# Nanobody variants against a MafI family immunity protein

The target is a MafI family immunity protein, possibly a single domain of it.

Target sequence: MSDFAIVESLFSRLLSALNGVFSVSEIAEVSEFVDVGEYGLALDTAVDIFVEERKVPEEHVIVLVQSLAIALALPTAEYSERLRAAGRE

Starting nanobody, numbered sequentially along the chain: QVQLQESGGGLVQPGGSLRLSCAASGSVSSDNPMGWYRQTPGNQRELVATISGKGRIRYADSLKGRFTISRENAENTVYLQMNSLKPEDTAIYYCKYSDYSGSSGIYSYWGQGTQVTVSS

Backbone model:
Amino acid sequence: MSDFAIVESLFSRLLSALNGVFSVSEIAEVSEFVDVGEYGLALDTAVDIFVEERKVPEEHVIVLVQSLAIALALPTAEYSERLRAAGRE
Amino acid sequence: QVQLQESGGGLVQPGGSLRLSCAASGSVSSDNPMGWYRQTPGNQRELVATISGKGRIRYADSLKGRFTISRENAENTVYLQMNSLKPEDTAIYYCKYSDYSGSSGIYSYWGQGTQVTVSS
């Protein structure tokens, strides 16, 4: 599976896991960035929504975000730390 | 249906500034995001900046610190302040309005574009 196919598959799994947690417009906001290939912005947006809206991420969501950060060569610890902090606030 | 009107483009010297405006009219909601994209001949449109209905702002990484997006909700107008302009910023700049209200997906509206030319 190509690197982009892996990233797209992980985002599909993440967006599915966010049903019932994110509103329809929040899901669409992340999905729009995925659709145009702005994967870093899509991931940033998903994490920012958790933080800004004070949503509590389940562990499997955190793992998916970590997997995406790794696949995108982004600083994984920063993403997971922000998500865990969102759950405590 | 939504109509978008860009303005504020033009010719500017390197290091200069321009402020683009995009007024949205028709069936517009302040809950839907707006943004700016740009396109050079022979290339796909690329993201410049977006602002969501809740004010969440995103910039393309290469443009951080030089461009600022803002939104006037009472007028359904989005602005792009472009500072420290470089010749590589020369492009047609398009305003985008994304209608998230549809249950079956996102519908995007685009303006006609405004030319920005950075040249000495």
């Amino acid at each position: 599976m190509s690197d982009f196919a892996i990233v797209e598959s992980l985002f599909s799994r993440l967006l599915s896991a966010l049903n019932g947690v994110f509103s329809v417009s929040e899901i669409a906001e992340v999905s729009e960035f995925v659709d145009v290939g702005e994967y870093g912005l899509a991931l940033d947006t998903a994490v920012d929504i958790f933080v800004e809206e004070r949503k509590v991420p389940e562990e499997h969501v955190i793992v998916l975000v970590q997997s995406l950060a790794i696949a995108l060569a982004l600083p994984t610890a920063e993403y997971s730390e922000r998500l865990r902090a969102a759950g405590r606030e | 249906q939504v109509q978008l009107q860009e303005s504020g483009g033009g010719l500017v010297q390197p290091g200069g500034s321009l402020r683009l405006s995009c007024a949205a009219s028709g069936s517009v909601s302040s809950d839907n995001p707006m943004g700016w994209y740009r396109q050079t001949p022979g290339n796909q449109r690329e993201l410049v900046a977006t602002i969501s209905g809740k004010g969440r702002i995103r910039y393309a990484d290469s443009l951080k610190g030089r461009f600022t997006i803002s939104r006037e909700n009472a007028e359904n107008t989005v602005y792009l302040q472009m500072n420290s302009l470089k010749p590589e910023d020369t492009a047609i700049y398009y305003c985008k309005y994304s209608d998230y209200s549809g249950s079956s997906g996102i519908y995007s509206y685009w303006g006609q574009g405004t030319q920005v030319t950075v040249s000495s």

All structures and changes in binding described here are computed predictions, not measurements.

## 1. Tyr100Asn

Is Tyr100Asn, in CDR3, predicted to gain affinity over the starting design, our initial reference? No, predicted affinity falls. Tyr100 lies against the target's Ser25, Ala28 and Glu29 and hydrogen-bonds to its Glu32. With asparagine, the nanobody cannot be placed reliably. The short amide probably cannot replace the broad surface that the ring lays against this helix.

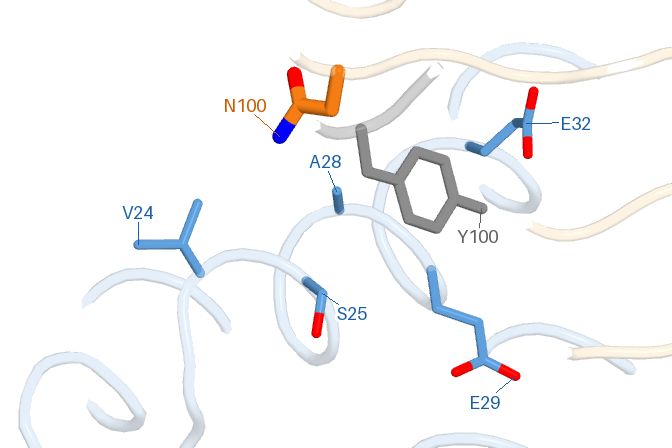
Tyr100Asn laid onto the earlier pose, with the old side chain gray, the new one orange, and target residues Val24, Ser25, Ala28, Glu29 and Glu32 blue. Dashes in these pictures mark polar contacts in a single prediction; the description keeps to bonds found in a majority of the models.

## 2. Ser52Gln

How does Ser52Gln, in CDR2, change predicted affinity? It probably leaves it about the same, so the reference stays. Serine only grazes the target's Glu29, whereas the longer glutamine rests against it. That added contact alone is apparently not enough to matter.

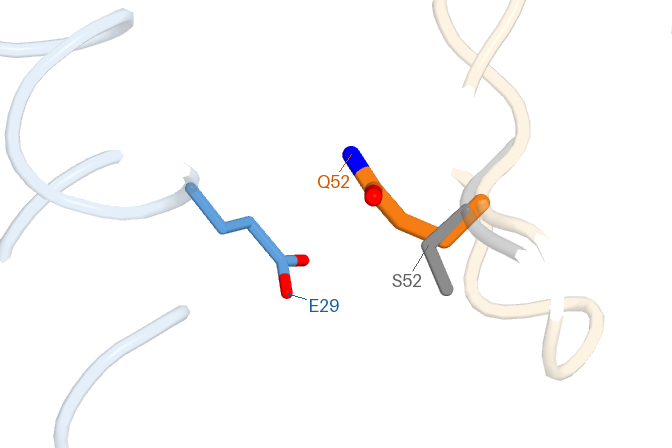
Ser52Gln beside the target's Glu29.

## 3. Ser52Ala

Does Ser52Ala help, hurt or make no difference? It is predicted to help, and this variant becomes the reference. Alanine packs against the target's Glu29, as glutamine does, but with only a methyl group.

Elsewhere, the nanobody's Pro33 gains contact with the target's Ala28, and framework Tyr37 gains a hydrogen bond to Glu32 and contact with Val36. The nanobody's Lys54 loses its salt bridge to Glu53, and Tyr100 leaves Ser25 and Glu29. A small nonpolar side chain may let the whole binder settle more favorably.

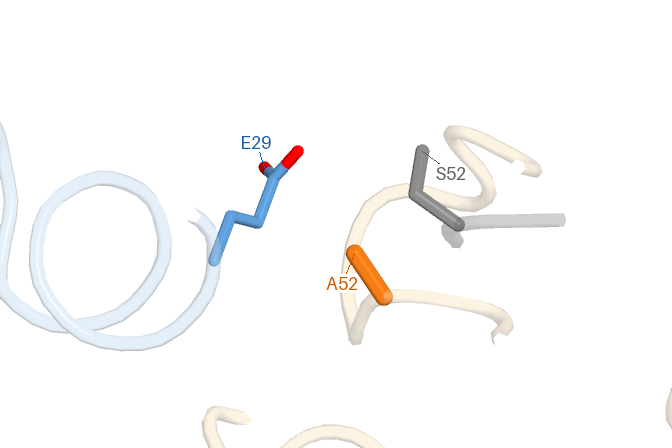
Ser52Ala beside the target's Glu29.

## 4. Arg58Phe

Should Arg58Phe, in CDR2, go into an affinity-maturation round? No, it is predicted to undermine binding. Arg58 lies against the target's Phe33, hydrogen-bonds to Thr45 and forms a salt bridge with Asp48. The variant has no dependable pose. Phenylalanine could in principle pack beside another ring, but it supplies neither polar interaction, which may explain the loss.

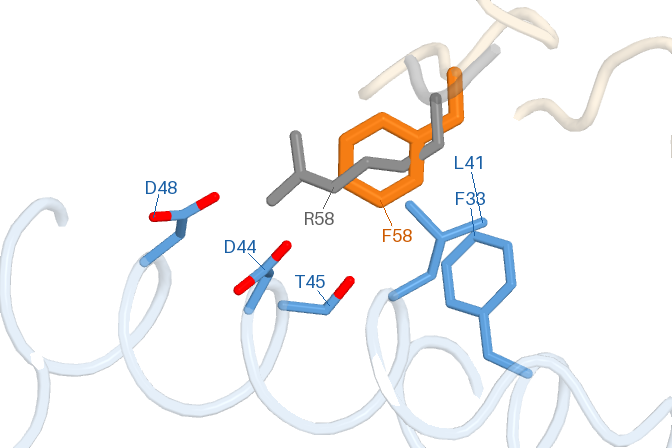
Arg58Phe among the target's Phe33, Leu41, Asp44, Thr45 and Asp48.

## 5. Pro33Tyr

Would the CDR1 variant Pro33Tyr be expected to outcompete the reference? No, it would plausibly lose. Pro33 sits against the target's Ala28 and Glu32, and with tyrosine the modelled placement becomes uncertain. The large ring may not fit so close to the helix, or the loop may need proline's rigidity.

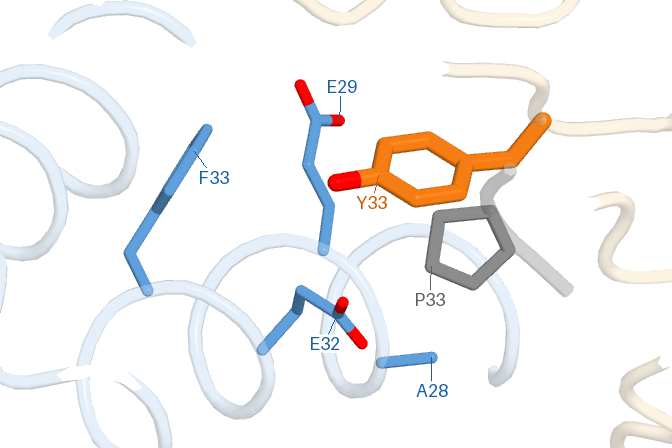
Pro33Tyr near the target's Ala28, Glu29, Glu32 and Phe33.

## 6. Arg58Gly

Could Arg58Gly weaken the modelled interaction? Yes, it likely does. Glycine removes the side chain that reaches the target's Phe33, Thr45 and Asp48, and no trustworthy pose emerges. Since both glycine and phenylalanine do worse, bulk alone seems not to be the issue. Neither carries a positive charge.

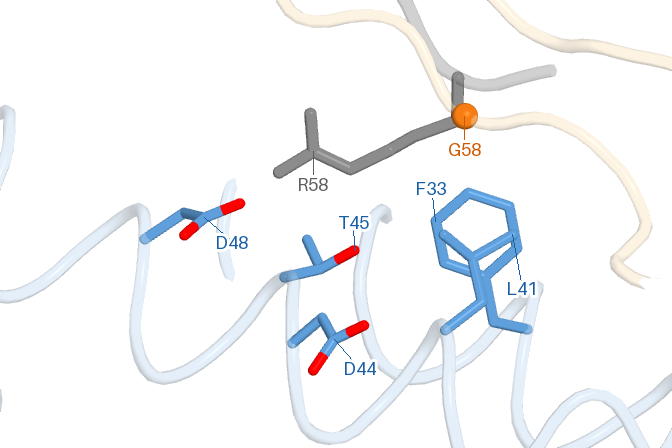
Arg58Gly with the target's Phe33, Leu41, Asp44, Thr45 and Asp48.

## 7. Asp31Glu

Is Asp31Glu, in CDR1, a gain-of-affinity mutation in the model? No, predicted affinity is essentially unchanged, and the reference stays. Aspartate rests on the target's Ser25, while glutamate only brushes Val24, Ser25 and Ala28. The charge is preserved, and the exact fit of this light contact seems to matter little.

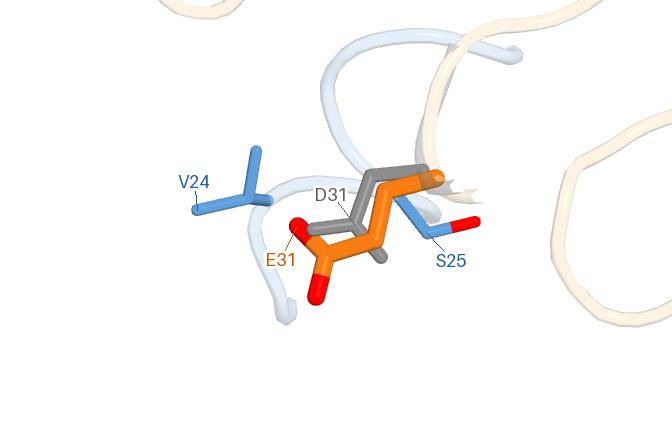
Asp31Glu near the target's Val24 and Ser25.

## 8. Tyr59Gln

How does Tyr59Gln, in CDR2, change predicted affinity? It probably makes little difference, and is not kept. Tyrosine just skims the target's Leu41, and glutamine makes no consistent contact. Unlike its neighbor Arg58, this residue seems to have little at stake in the interface.

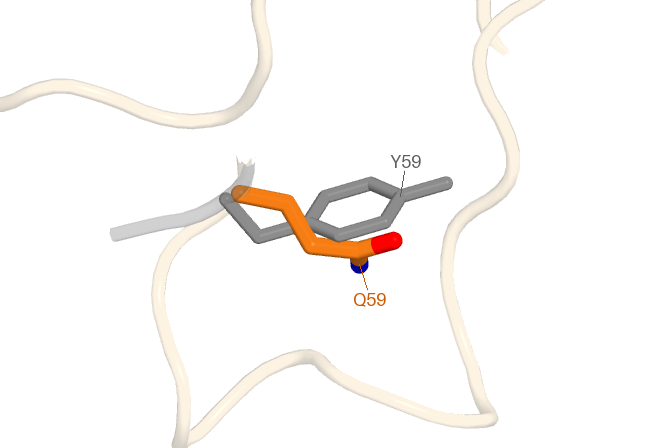
Tyr59Gln, with no target residue close enough to be drawn.

## 9. Gly53Asn

Is Gly53Asn, in CDR2, helpful, harmful or neutral? It is predicted to hurt. Both residues only graze the target's Ser25, so the local contact does not explain the result.

Elsewhere, the nanobody's Lys54 regains its salt bridge to the target's Glu53, and Tyr100 returns to Ser25. However, Pro33 loses Ala28, and Tyr37 loses Glu32 and Val36. This largely reverses the shift seen with Ser52Ala, perhaps because glycine allows a loop shape that suits that arrangement.

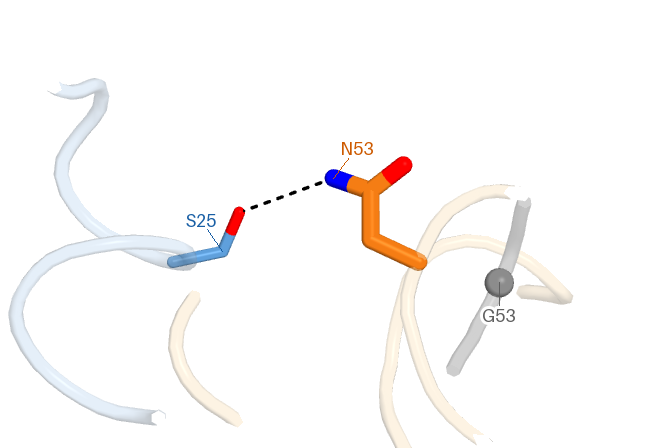
Gly53Asn near the target's Ser25, with the old binder laid onto the new pose.

## 10. Ile106Leu

Does Ile106Leu, in CDR3, belong in a maturation round? Yes, it is predicted to boost binding greatly, and it joins Ala52 in the new reference. Isoleucine makes only glancing contact with the target's Asp35, whereas leucine packs against Ala28, Ser31 and Asp35. The two are the same size, but leucine branches farther from the backbone, which probably lets it lie along successive turns of the helix.

The nanobody's Pro33 also gains contact with the target's Glu29, Lys54 recovers its salt bridge to Glu53, and Arg56 shifts its packing from Glu29 to Ile49.

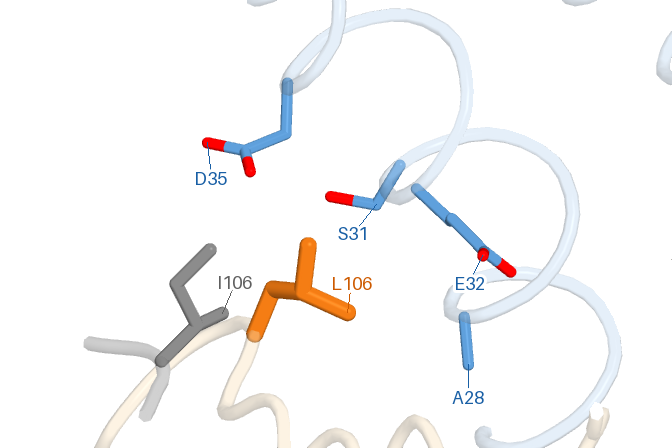
Ile106Leu beside the target's Ala28, Ser31, Glu32 and Asp35.

## 11. Leu106Pro

Would Leu106Pro be predicted to beat the reference in competition? No, it would plausibly lose by a wide margin. Leucine's packing on the target's Ala28, Ser31 and Asp35 shrinks to a faint touch on Asp35. The nanobody's Pro33 slips from Glu29 to Glu32, and the Lys54 salt bridge to Glu53 goes. A new hydrogen bond from Tyr100 to the backbone of the target's Glu32 does not compensate. Proline probably lacks the reach, and may also constrain the loop.

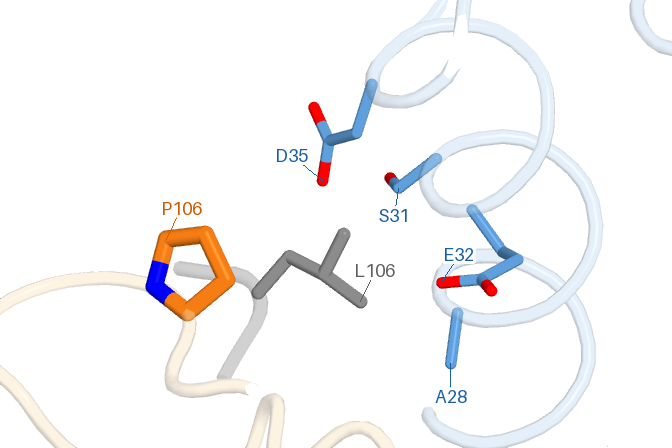
Leu106Pro beside the target's Ala28, Ser31, Glu32 and Asp35.

## 12. Leu106Val

Could Leu106Val weaken predicted binding? Yes, it likely weakens it severely. Valine gives up leucine's packing and only skims the target's Asp35, with much the same wider shifts as proline. Isoleucine, proline and valine are all nonpolar, yet all keep their bulk near the backbone and fall short of leucine. Shape seems to matter more here than hydrophobicity alone.

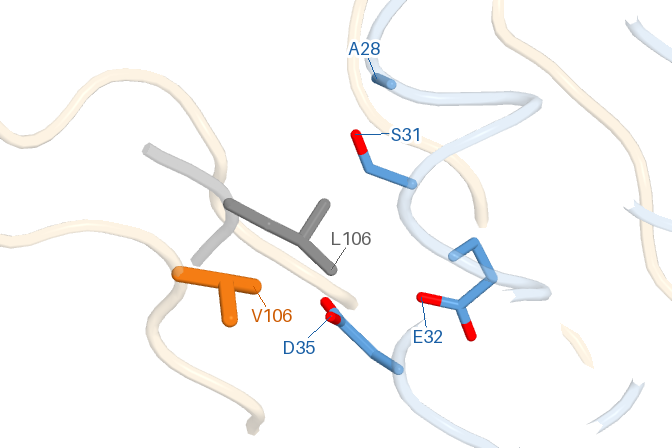
Leu106Val next to the target's Ala28, Ser31, Glu32 and Asp35.

## 13. Ser98Lys

Is Ser98Lys, in CDR3, expected to gain affinity? No, predicted affinity drops sharply. Serine hydrogen-bonds to the target's Glu32, while lysine packs against it and forms a salt bridge. That looks attractive, but the nanobody's Pro33 loses Glu29 and Leu106 loses Asp35. The long side chain may crowd a site that the nanobody's Tyr37 and Lys96 also use.

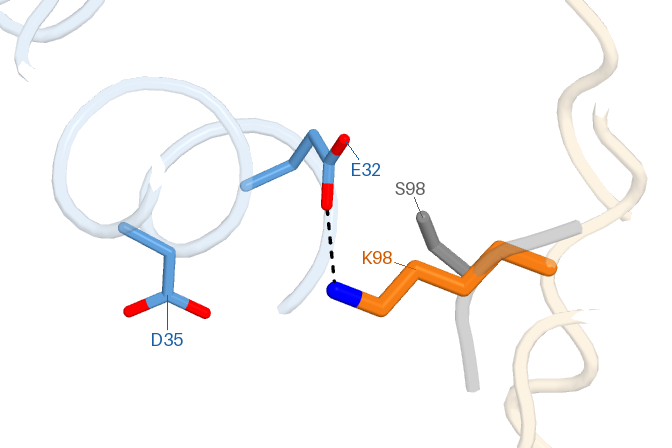
Ser98Lys near the target's Glu32 and Asp35.

## 14. Ser98Gln

What does Ser98Gln do to predicted affinity? It probably lowers it substantially. Glutamine lies against the target's Glu32 but loses serine's hydrogen bond, with no other notable change in contacts. A charged and a neutral long side chain both fare badly, suggesting that this position needs a short hydrogen-bond donor.

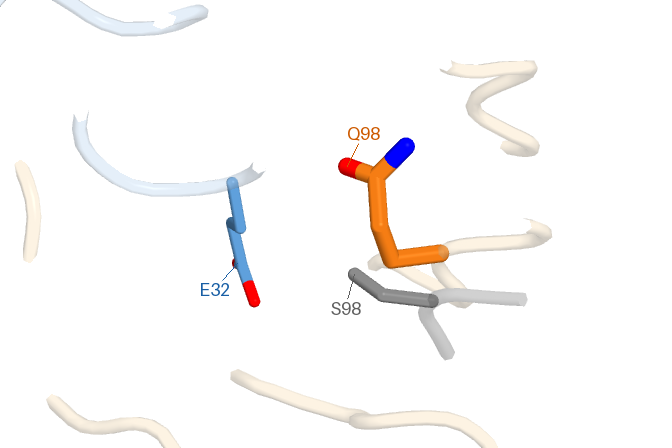
Ser98Gln beside the target's Glu32.

## 15. Pro33Tyr

With Leu106 now in the reference, does Pro33Tyr help, hurt or do neither? It is predicted to hurt badly. Proline here rests on the target's Ala28 and Glu29, and tyrosine again leaves the pose unresolved. A loss in both backgrounds supports the idea that this spot suits a compact, rigid residue.

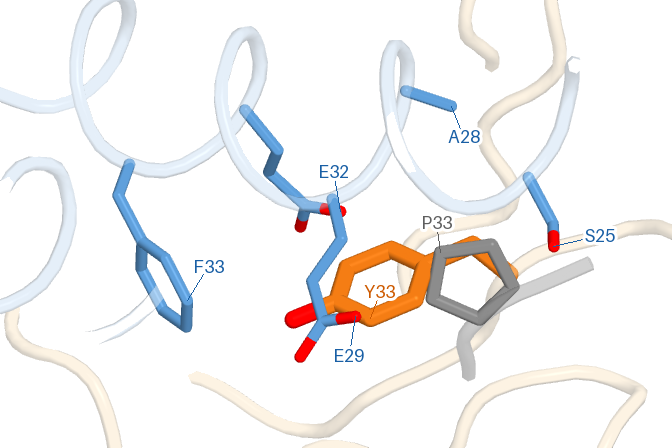
Pro33Tyr near the target's Ser25, Ala28, Glu29, Glu32 and Phe33.

## 16. Arg58Lys

Should Arg58Lys go forward for maturation? Yes, it is predicted to improve binding, and this variant becomes the reference. Lysine keeps the contact with the target's Phe33 and the salt bridge to Asp48, and packs against Thr45 where arginine forms a hydrogen bond. That bond is therefore apparently dispensable. Together with the phenylalanine and glycine results, this points to a positive charge on a long side chain. Lysine's slimmer tip may fit better, though the contacts do not settle why it is preferred.

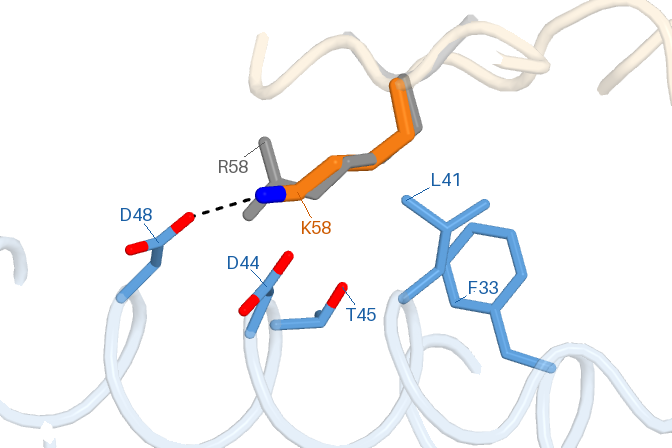
Arg58Lys among the target's Phe33, Leu41, Asp44, Thr45 and Asp48.

## 17. Asp31Arg

Would Asp31Arg be expected to outcompete the reference? No, it would plausibly lose heavily, and it is not kept. Aspartate now only brushes the target's Ser25, while the arginine variant makes a backbone hydrogen bond with it. The nanobody's Lys54 and Lys96 gain salt bridges to the target's Glu26 and Asp35, and Tyr100 trades Val24 for Ser31. Meanwhile, Pro33 loses Glu29 and Arg56 loses Ile49.

Since glutamate is tolerated in an earlier reference, arginine's greater size or reversed charge may be what disturbs the fit. Extra salt bridges are no guarantee of a gain, even on an acidic target.

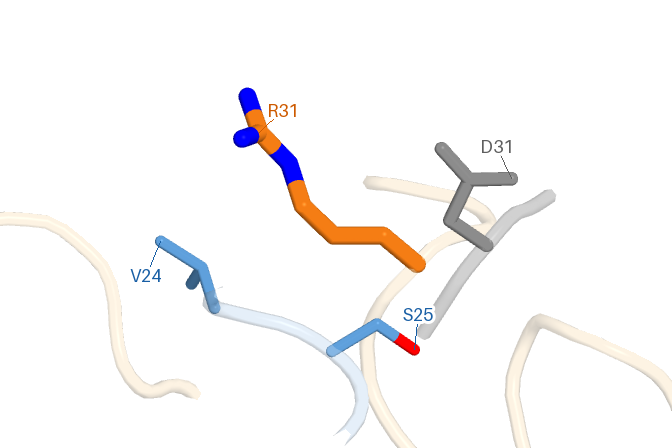
Asp31Arg near the target's Val24 and Ser25.

## What the target wants from a binder

The best design carries Ser52Ala, Ile106Leu and Arg58Lys. It has a confidently modelled interface and is predicted to bind far better than the starting nanobody.

Final sequence: QVQLQESGGGLVQPGGSLRLSCAASGSVSSDNPMGWYRQTPGNQRELVATIAGKGRIKYADSLKGRFTISRENAENTVYLQMNSLKPEDTAIYYCKYSDYSGSSGLYSYWGQGTQVTVSS

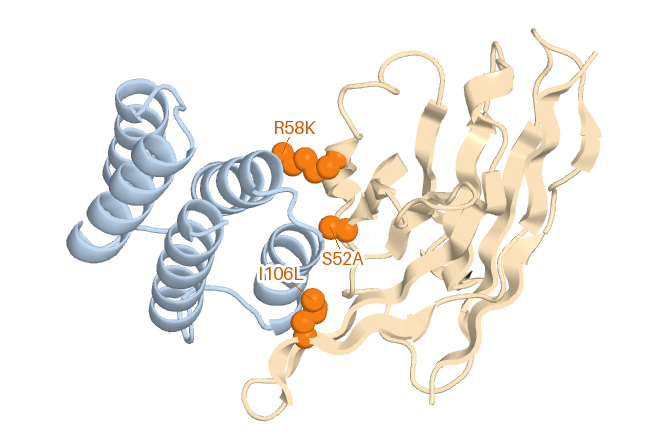
The final complex, with the target pale blue, the nanobody pale orange and the side chains that differ from the start as orange spheres.

The predictions favor close packing along the target helix that bears Ala28 and Glu32. On the nanobody, that means leucine at 106, an aromatic tyrosine at 100, compact proline at 33 and alanine at 52, with glycine kept at 53. The target's Glu32 is a polar hub, met by the binder's Tyr37, Lys96 and a short serine at 98.

On the neighboring acidic helix, the predictions favor a long, positive side chain at binder position 58, preferably lysine, to pair with the target's Asp48. The binder's Lys54 and Arg56 pair with the target's Glu53, and Arg56 also with Glu29 and Glu52, while Leu47 and Thr50 cover the target's Phe33. These four binder residues are untested by mutation. Positions 31 and 59 tolerate glutamate and glutamine, respectively.

The predictions argue against valine or proline at 106, asparagine at 53 or 100, tyrosine at 33, long side chains at 98, loss of the charge at 58 and arginine at 31. Added positive charge is not favored where it costs existing packing.